Designing an antibody Fv against a Nocardia Mutator family transposase

Target, the transposase or possibly one domain of it: MANEEDKHISEVVTRLEQRYPQIDADTVADIVHNAFQHFATSPIREFVPLLVERNADRVLSNSS

Starting Fv: VH: QVQLVQSGAEVKKPGASVKVSCKASGYTFTDFNIHWVRQAPGQGLEWMGYINPKDGDTKYAQNFQDRVTMTRDTSISTAYMELSRLRSDDTAVYYCARGDIAPHLAGLFRYWGQGTTVTVSS VL: DIVMSQSPSSLSASVGDRVTITCKSSQSLYDSEFGMNMLAWYQQKPGKSPKLLIYWASYRGSGVPDRFSGSGSGTDFTLTISSLQPEDFATYYCQQYYSDATFGQGTKLEIK

Folding the sequences together gives this model.
């Protein structure tokens, strides 16, 4: 369960790094991880990777 | 990973020049700016300027504009900072740092060189 | 020029204490189009390069422990260490990157 969620978050990082090559890869990872921390107490875990990606993508889009 | 490795310590006399190098690795050198920041003994951090390695464009802090020259050699992924007409108060550790080019991340310094001590004494 | 002012210039605290360092800018660092403040915090230990802790006033950098948090907006910003550890002995700098880069003068944190 936790390992599966971590794998999904890693996939989010990879996708967003590819989508935003103009932004430093470690900064993309930071933004994803800060979004992930925002959902740390969410009771419905199956949606967390989707919500993390949407939140991080919004921040990355606005920062570029 | 991203690494910035600087040239070794320098001892100079007043009136001389110093040229510090910063070799980048672990990323595409021309995709990010290189900034220079110095720190006098016991003092805070002072931004000196940056170079865009892709085209060589520079911006210098006003206090350094008449004495600093920043250059790069893309073939060896190396940036240079030269400070001329040295004074004793130029004694400091000189850092290079990698800056993003994205508008809302420009000027943010995630990666730093190890620093180069420049001592200016009579 | 944007001037950055930190407070206090130094402080002593014990392991486990909550520590607060403030930073004030001479003009707003808030970018209304982006919705974030262009403010960062760095930690520097003696003989070492600065380490990025916080950016956009509240975003934690890679590998930074969650006891470090940033808050504030506009001209007034705070770095908080919720439970001070022995390895947190360092000097802390705020930095604006709204226009070029300007650092605060630093806050030296000493462990009692």
């Amino acid at each position: 369960m936790a390992n599966e969620e971590d794998k999904h978050i890693s996939e989010v990082v990879t996708r967003l790094e590819q989508r935003y090559p103009q932004i430093d890869a470690d900064t993309v990872a930071d933004i994803v991880h800060n979004a992930f921390q925002h959902f740390a107490t969410s009771p419905i875990r199956e949606f967390v990777p989707l919500l993390v990606e949407r939140n991080a993508d919004r921040v990355l889009s606005n920062s570029s | 990973q991203v690494q910035l490795v600087q040239s070794g310590a320098e001892v100079k006399k007043p009136g001389a020049s110093v040229k510090v190098s910063c070799k980048a690795s672990g990323y595409t050198f021309t995709d990010f700016n290189i900034h220079w920041v110095r720190q006098a003994p016991g003092q805070g951090l002072e931004w000196m300027g940056y170079i865009n390695p892709k085209d060589g464009d520079t911006k210098y802090a006003q206090n350094f504009q008449d004495r600093v020259t920043m250059t790069r050699d893309t073939s060896i992924s190396t940036a240079y900072m030269e400070l001329s007409r040295l004074r004793s108060d130029d004694t400091a550790v000189y850092y290079c740092a990698r800056g993003d080019i994205a508008p809302h991340l420009a000027g943010l310094f995630r990666y730093w060189g190890q620093g180069t001590t420049v001592t200016v004494s009579s | 020029d944007i001037v950055m002012s930190q407070s206090p210039s130094s402080l002593s605290a014990s392991v486990g204490d909550r520590v607060t360092i403030t930073c004030k800018s001479s003009q707003s660092l808030y970018d209304s189009e982006f919705g974030m403040n262009m403010l960062a915090w760095y930690q520097q230990k003696p003989g070492k390069s600065p380490k990025l802790l916080i950016y956009w006033a509240s975003y934690r950098g890679s590998g930074v422990p969650d006891r470090f948090s940033g808050s504030g907006s506009g001209t007034d910003f705070t770095l908080t260490i919720s439970s001070l550890q022995p390895e947190d002995f360092a000097t802390y700098y705020c930095q604006q990157y709204y226009s070029d880069a300007t650092f605060g003068q630093g806050t030296k944190l000493e462990i009692k």

Binder residues are marked HC (heavy chain) or LC (light chain), and unmarked residues are the target's. Numbering is sequential along each chain. Every structure and effect on binding here comes from computation, not experiment.

The site is mostly helical, with loop residues Gln22, Ile23, Asp24 and Ser64. At the start, HC Arg98 forms a salt bridge with Asp24, and HC Arg110 with Asp24 and Asp30. HC Tyr111 hydrogen-bonds to Asp26, and LC Tyr55 to Asp30. LC Trp56 covers Ile31, Val59 and Ser63, while LC Tyr59 lies against Ile31 and Asn34. Each step modifies the incumbent, the best design so far.

Step 1. Problem: Is predicted binding enhanced by HC Ala102Leu and His104Lys with LC Phe34Leu and Gly61Ala? Solution: Yes, enhanced, and this becomes the incumbent. In CDR-H3, HC Leu102 rests against Ile23 and Ser63, which alanine only grazes, so it may fill space better. HC Lys104 bonds backbone to backbone with Ser63 but lacks histidine's bond to Asn62. LC Leu34 keeps Asn62 and loses Ser63, and LC Ala61 stays marginal. No swap can be credited alone.

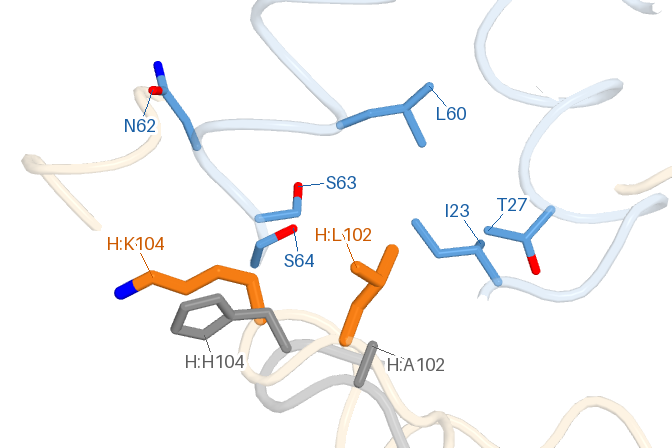
HC Ala102Leu and His104Lys near Ile23, Asn62 and Ser63, with old side chains gray, new ones orange and target residues blue. These views use one predicted model apiece and draw its polar contacts as dashes; the text counts only contacts that most of the models share.

Step 2. Problem: Can the variant with LC Leu34Tyr, Tyr59Ser and Arg60Tyr out-bind the incumbent? Solution: No, it is predicted to fall far short. It cannot be placed reliably, so its contacts are unknown. Serine is plausibly too small to replace the ring of LC Tyr59, in CDR-L2, against Ile31 and Asn34.

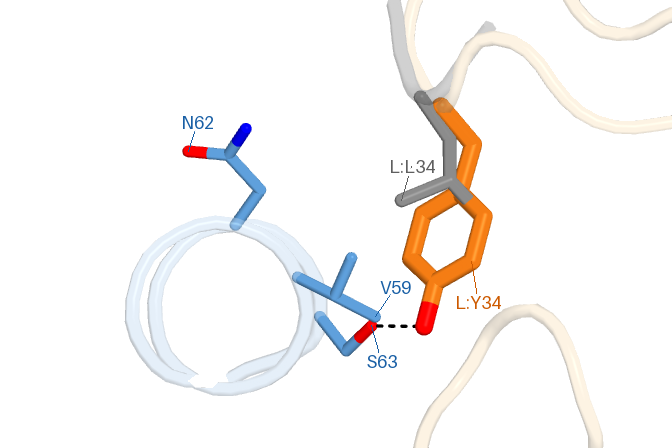
LC Leu34Tyr beside Val59, Asn62 and Ser63.

Step 3. Problem: Do HC Leu102Tyr and Lys104Asn with LC Tyr59Leu and Ser62Asn compromise binding relative to the incumbent? Solution: Yes, they are predicted to compromise it. HC Tyr102 adds Ser64 contact and a bond to the Ser63 backbone, and LC Leu59 adds Asp30. However, HC Asn104 hardly reaches Ser63, HC Ile101 leaves Gln22 and Ile23, and HC Pro103 leaves Ser64. These CDR-H3 losses may outweigh the gains.

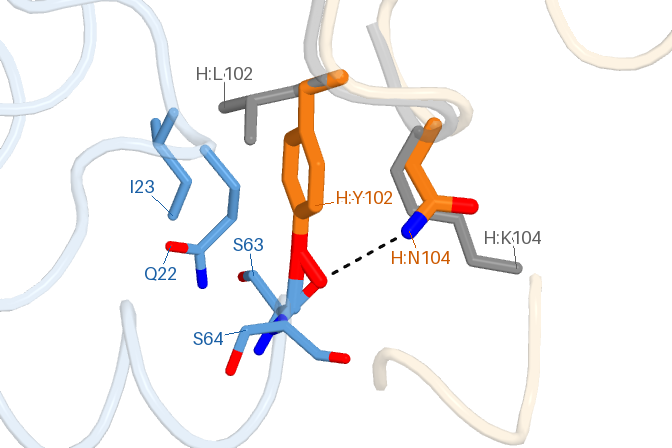
HC Leu102Tyr and Lys104Asn near Ile23, Ser63 and Ser64, with the old binder laid onto the new pose.

Step 4. Problem: Assume HC Arg98Asn and LC Leu34Glu, Trp56Tyr and Ser62Arg are introduced. Is binding predicted to drop? Solution: Yes, sharply. No dependable complex emerges. Neutral asparagine cannot keep the salt bridge to Asp24, and tyrosine offers Ile31 and Val59 less nonpolar surface than tryptophan. Either change could contribute.

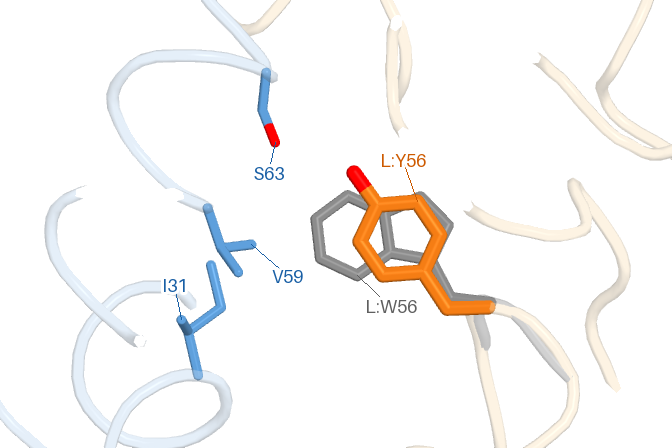
LC Trp56Tyr near Ile31, Val59 and Ser63, laid onto the incumbent's pose.

Step 5. Problem: What are HC Phe32Tyr, Pro53Ala and Lys104Tyr likely to do to binding? Solution: Likely nothing; the prediction is about level, and the incumbent stays. HC Tyr104 touches Ser63 without the backbone bond, HC Tyr32 remains peripheral, and HC Ala53 makes no lasting contact. HC Arg110 and HC Tyr111 gain bonds to Asp24, perhaps offsetting packing lost by HC Ile101.

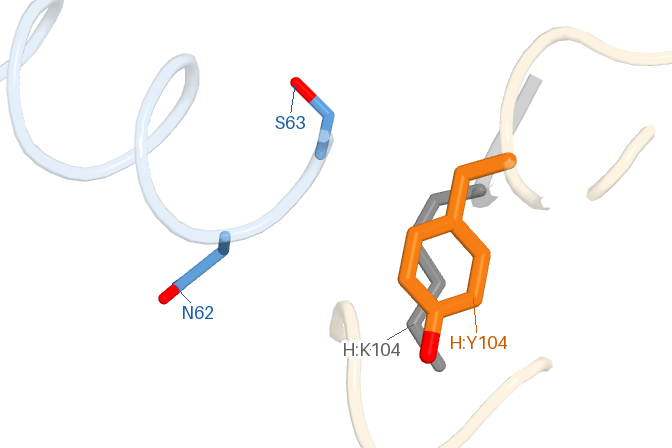
HC Lys104Tyr beside Asn62 and Ser63.

Step 6. Problem: Would HC Arg98Glu and Ile101Tyr with LC Tyr55Arg and Tyr59Leu make the binder better? Solution: Probably not; it looks worse in the model. LC Arg55, in the framework, pairs with Asp30, but HC Glu98 loses the bridge to Asp24, whose negative charge it now shares. The pose shifts, with LC Leu59 off Ile31 and Asn34, HC Tyr101 off Ile23, and HC Lys104 off Ser63. New salt bridges apparently do not compensate.

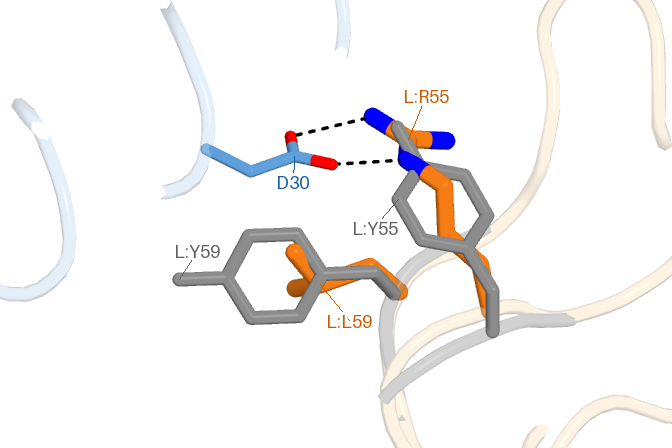
LC Tyr55Arg and Tyr59Leu near Asp30, with the old binder laid onto the new pose.

Step 7. Problem: Is predicted binding enhanced by HC Leu105Asp with LC Tyr55Asn and Ser58Asp? Solution: No, greatly diminished, and the binder's placement is uncertain. The swaps remove the tyrosine that bonds to Asp30 and put a carboxylate where HC Leu105 brushes Thr27. Added negative charge may be repelled by this acidic surface.

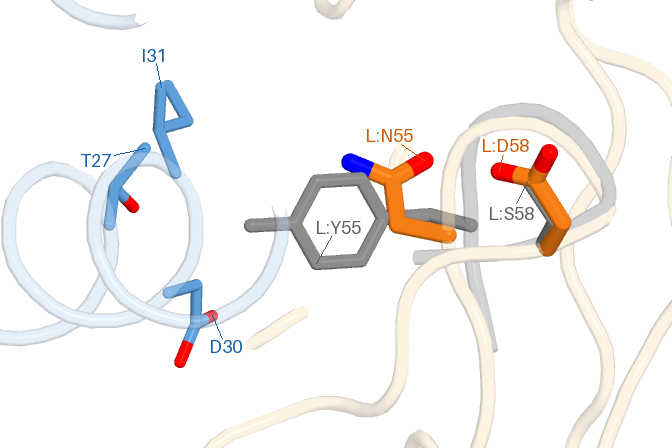
LC Tyr55Asn and Ser58Asp near Thr27, Asp30 and Ile31, laid onto the incumbent's pose.

Step 8. Problem: Can the variant with HC Asp100Ile and Tyr111Ala plus LC Tyr59Gln out-bind the incumbent? Solution: No, it is expected to fall short. HC Ile100 trades a like-charge approach to Asp24 for packing against Ile23 and Thr27, which seems helpful. Yet HC Ala111 loses the Asp26 hydrogen bond, LC Gln59 loses Ile31, and HC Arg98 parts from Asp24, probably a greater combined cost.

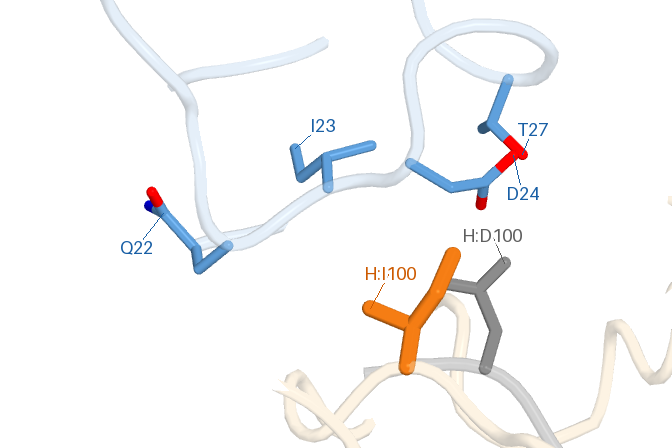
HC Asp100Ile among Gln22, Ile23, Asp24 and Thr27.

Step 9. Problem: Do HC Asp100Ser, Ile101Val and Lys104Arg compromise binding relative to the incumbent? Solution: Yes, computed binding weakens. HC Ser100 and HC Arg104 bond to the backbones of Gln22 and Asn62 respectively, but the backbone bond with Ser63 goes, and the shorter HC Val101 misses Ile23. LC Trp56 also loses Ser63 and LC Arg60 its Asn34 bond, suggesting that CDR-H3 swaps can unsettle the other chain.

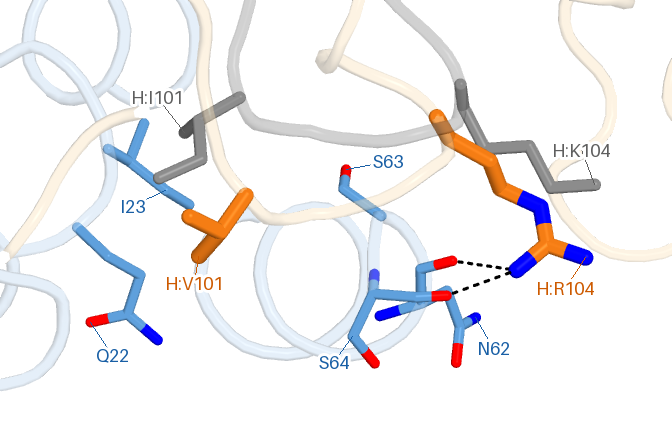
HC Lys104Arg and Ile101Val near Gln22, Ile23, Asn62 and Ser63.

Step 10. Problem: Assume HC Asp100Ser, Ile101Val and Lys104Arg come with LC Gly35Glu. Is binding predicted to drop? Solution: Yes, it is predicted to drop below the incumbent's. The swapped HC residues repeat their step 9 contacts, while LC Glu35, in CDR-L1, only skims Arg58. The LC contacts survive this time, so their loss is unlikely to explain step 9 fully.

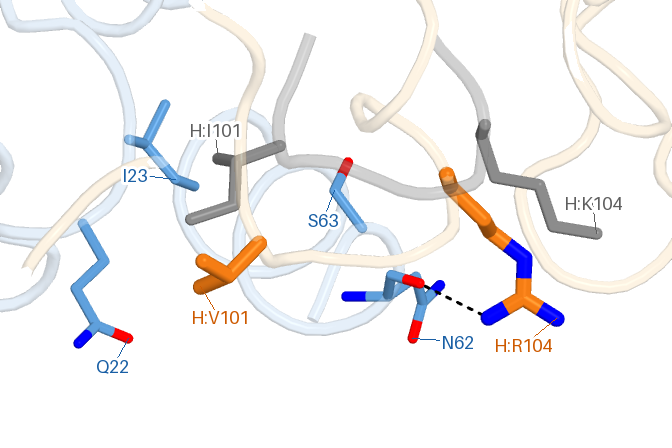
HC Lys104Arg and Ile101Val with Gln22, Ile23, Asn62 and Ser63.

Step 11. Problem: What is HC Phe32Tyr with LC Gly35Glu and Ala101Ile likely to do to binding? Solution: Likely enhance it, by prediction, and the variant becomes the incumbent. HC Tyr32, in CDR-H1, settles against Asp24. LC Glu35 just reaches the oppositely charged Arg58, and LC Ile101 stays off the target. Elsewhere, HC Arg110 regains its Asp24 bridge and HC Asp100 no longer crowds that acid, although HC Ile101 loses its packing. Better charge matching may explain the gain.

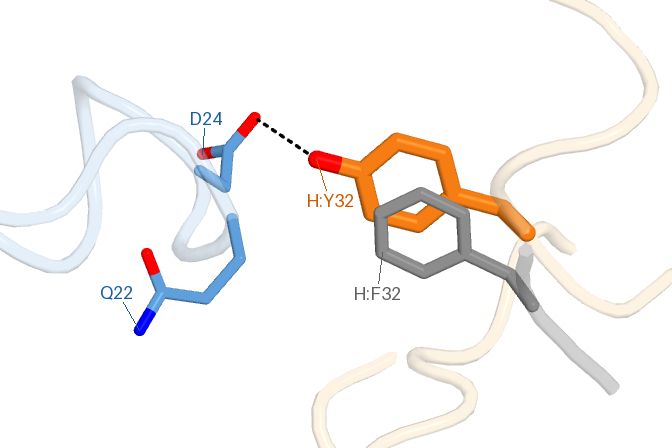
HC Phe32Tyr beside Gln22 and Asp24.

Step 12. Problem: Would HC Pro53Ala and Lys54Glu with LC Tyr97Ser make the binder better? Solution: Probably, yes; modelled binding improves, giving a new incumbent. These CDR-H2 and CDR-L3 positions make no stable target contact before or after. HC Leu102 gains Gln22, and HC Leu105 gains Ile23 and Ser63. The effect may be indirect, and the contacts do not show how it arises.

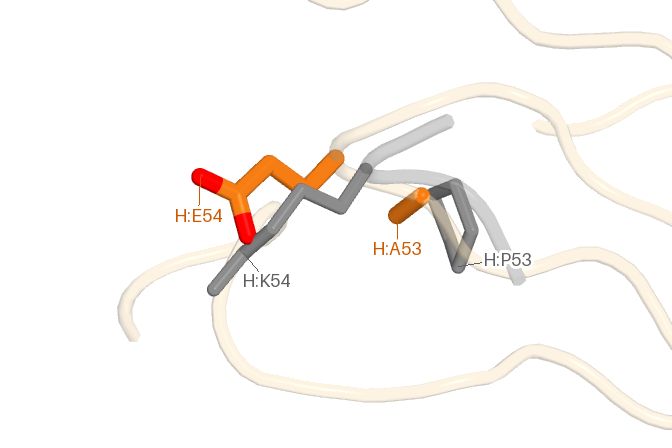
HC Pro53Ala and Lys54Glu, with no target residue near enough to draw.

Step 13. Problem: Is predicted binding enhanced by HC Tyr32Leu and Tyr111Arg with LC Trp56Pro and Tyr59Pro? Solution: No, severely diminished, with no trustworthy pose to inspect. The aromatic rings covering Ile31 are gone, as is the tyrosine bonded to Asp26. Proline restricts the backbone and may also distort CDR-L2.

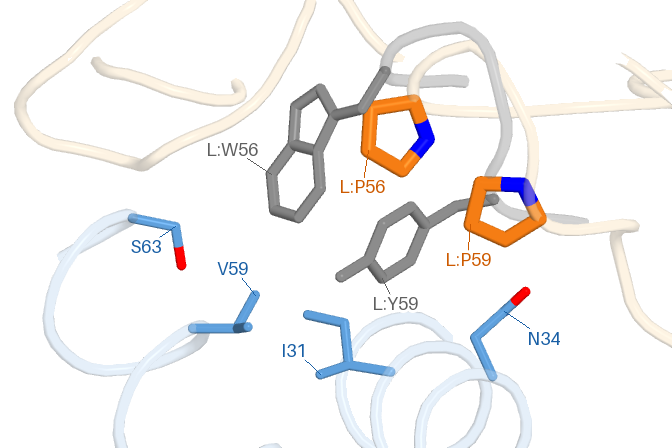
LC Trp56Pro and Tyr59Pro near Ile31, Asn34 and Val59, laid onto the incumbent's pose.

Step 14. Problem: Can the variant with LC Glu33Thr, Glu35Trp, Ser58His and Ser62Asn out-bind the incumbent? Solution: No, it is predicted to fall short. In the incumbent, LC Glu35 now forms a salt bridge with Arg58, whereas tryptophan finds no steady partner. The other swapped positions keep their contacts, making the lost charge pair the likeliest cause.

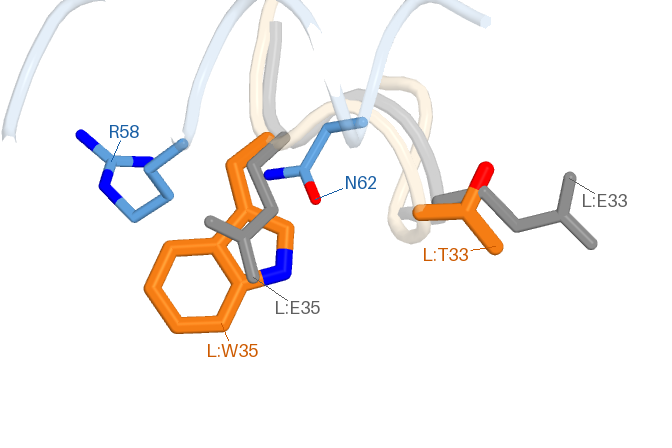
LC Glu35Trp and Glu33Thr near Arg58 and Asn62.

Step 15. Problem: Does HC Leu105Ile with LC Arg60Ala and Ser62Asn compromise binding relative to the incumbent? Solution: Yes, it compromises modelled binding. HC Ile105 keeps Ile23 but loses Thr27 and Ser63, perhaps because it branches closer to the backbone. LC Ala60 and LC Asn62 retain their backbone bonds, but alanine cannot replace arginine's hydrogen bond to Gln37.

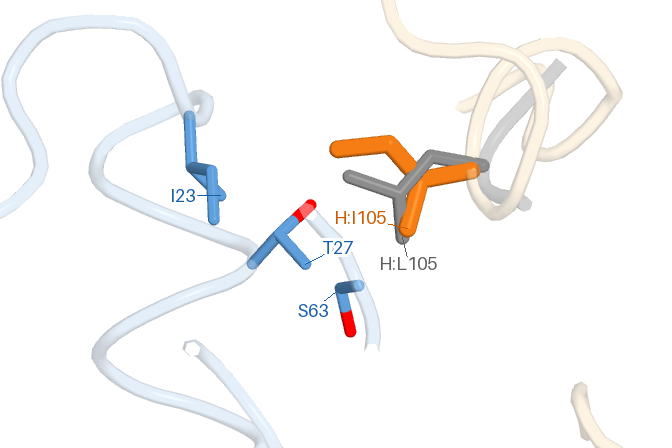
HC Leu105Ile among Ile23, Thr27 and Ser63.

Step 16. Problem: Assume HC Ile101Thr and Leu102Lys are introduced with LC Glu33Ile and Glu35Gly. Is binding predicted to drop? Solution: Yes, it is predicted to drop. HC Lys102 keeps Gln22 and adds Ser64, while HC Thr101 and LC Ile33 change little. LC Gly35 gives up the Arg58 salt bridge, which again is the likeliest cause.

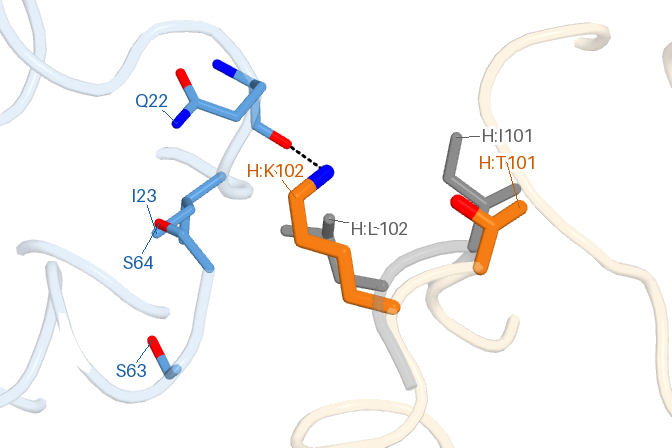
HC Leu102Lys and Ile101Thr near Gln22, Ile23 and Ser64.

The best design is that of step 12, which also carries the swaps of steps 1 and 11. It is predicted to bind far better than the start, with a confidently modelled interface.

Final Fv: VH: QVQLVQSGAEVKKPGASVKVSCKASGYTFTDYNIHWVRQAPGQGLEWMGYINAEDGDTKYAQNFQDRVTMTRDTSISTAYMELSRLRSDDTAVYYCARGDILPKLAGLFRYWGQGTTVTVSS VL: DIVMSQSPSSLSASVGDRVTITCKSSQSLYDSELEMNMLAWYQQKPGKSPKLLIYWASYRASGVPDRFSGSGSGTDFTLTISSLQPEDFATYYCQQSYSDITFGQGTKLEIK

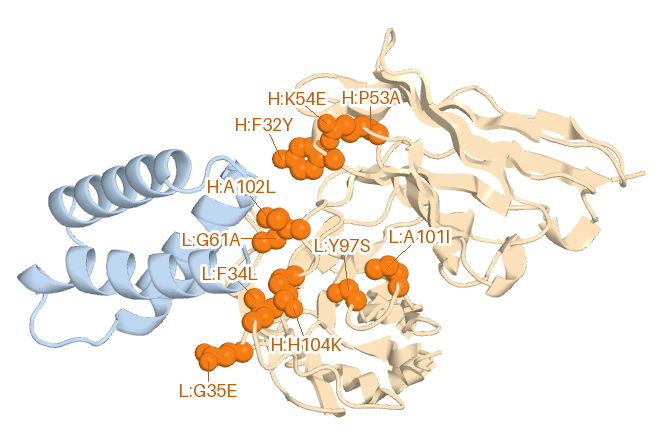
The final complex, with the target pale blue, the binder pale orange and side chains that differ from the start as orange spheres.

The predictions favor matching this target's charges: HC Arg98 and HC Arg110 at the acidic patch of Asp24 and Asp30, and LC Glu35 opposite Arg58. They favor hydrogen bonds from HC Tyr111 to Asp26, LC Tyr55 to Asp30 and LC Arg60 to Gln37. For packing, they favor aromatic LC Trp56 and LC Tyr59 over Ile31, HC Leu102 against Gln22, and HC Leu105 across Ile23, Thr27 and Ser63.

Because the swaps come in groups, each preference is an inference. The predictions argue against replacing the CDR-L2 aromatics, adding acids near the acidic patch, or giving up established salt bridges for extra contact elsewhere.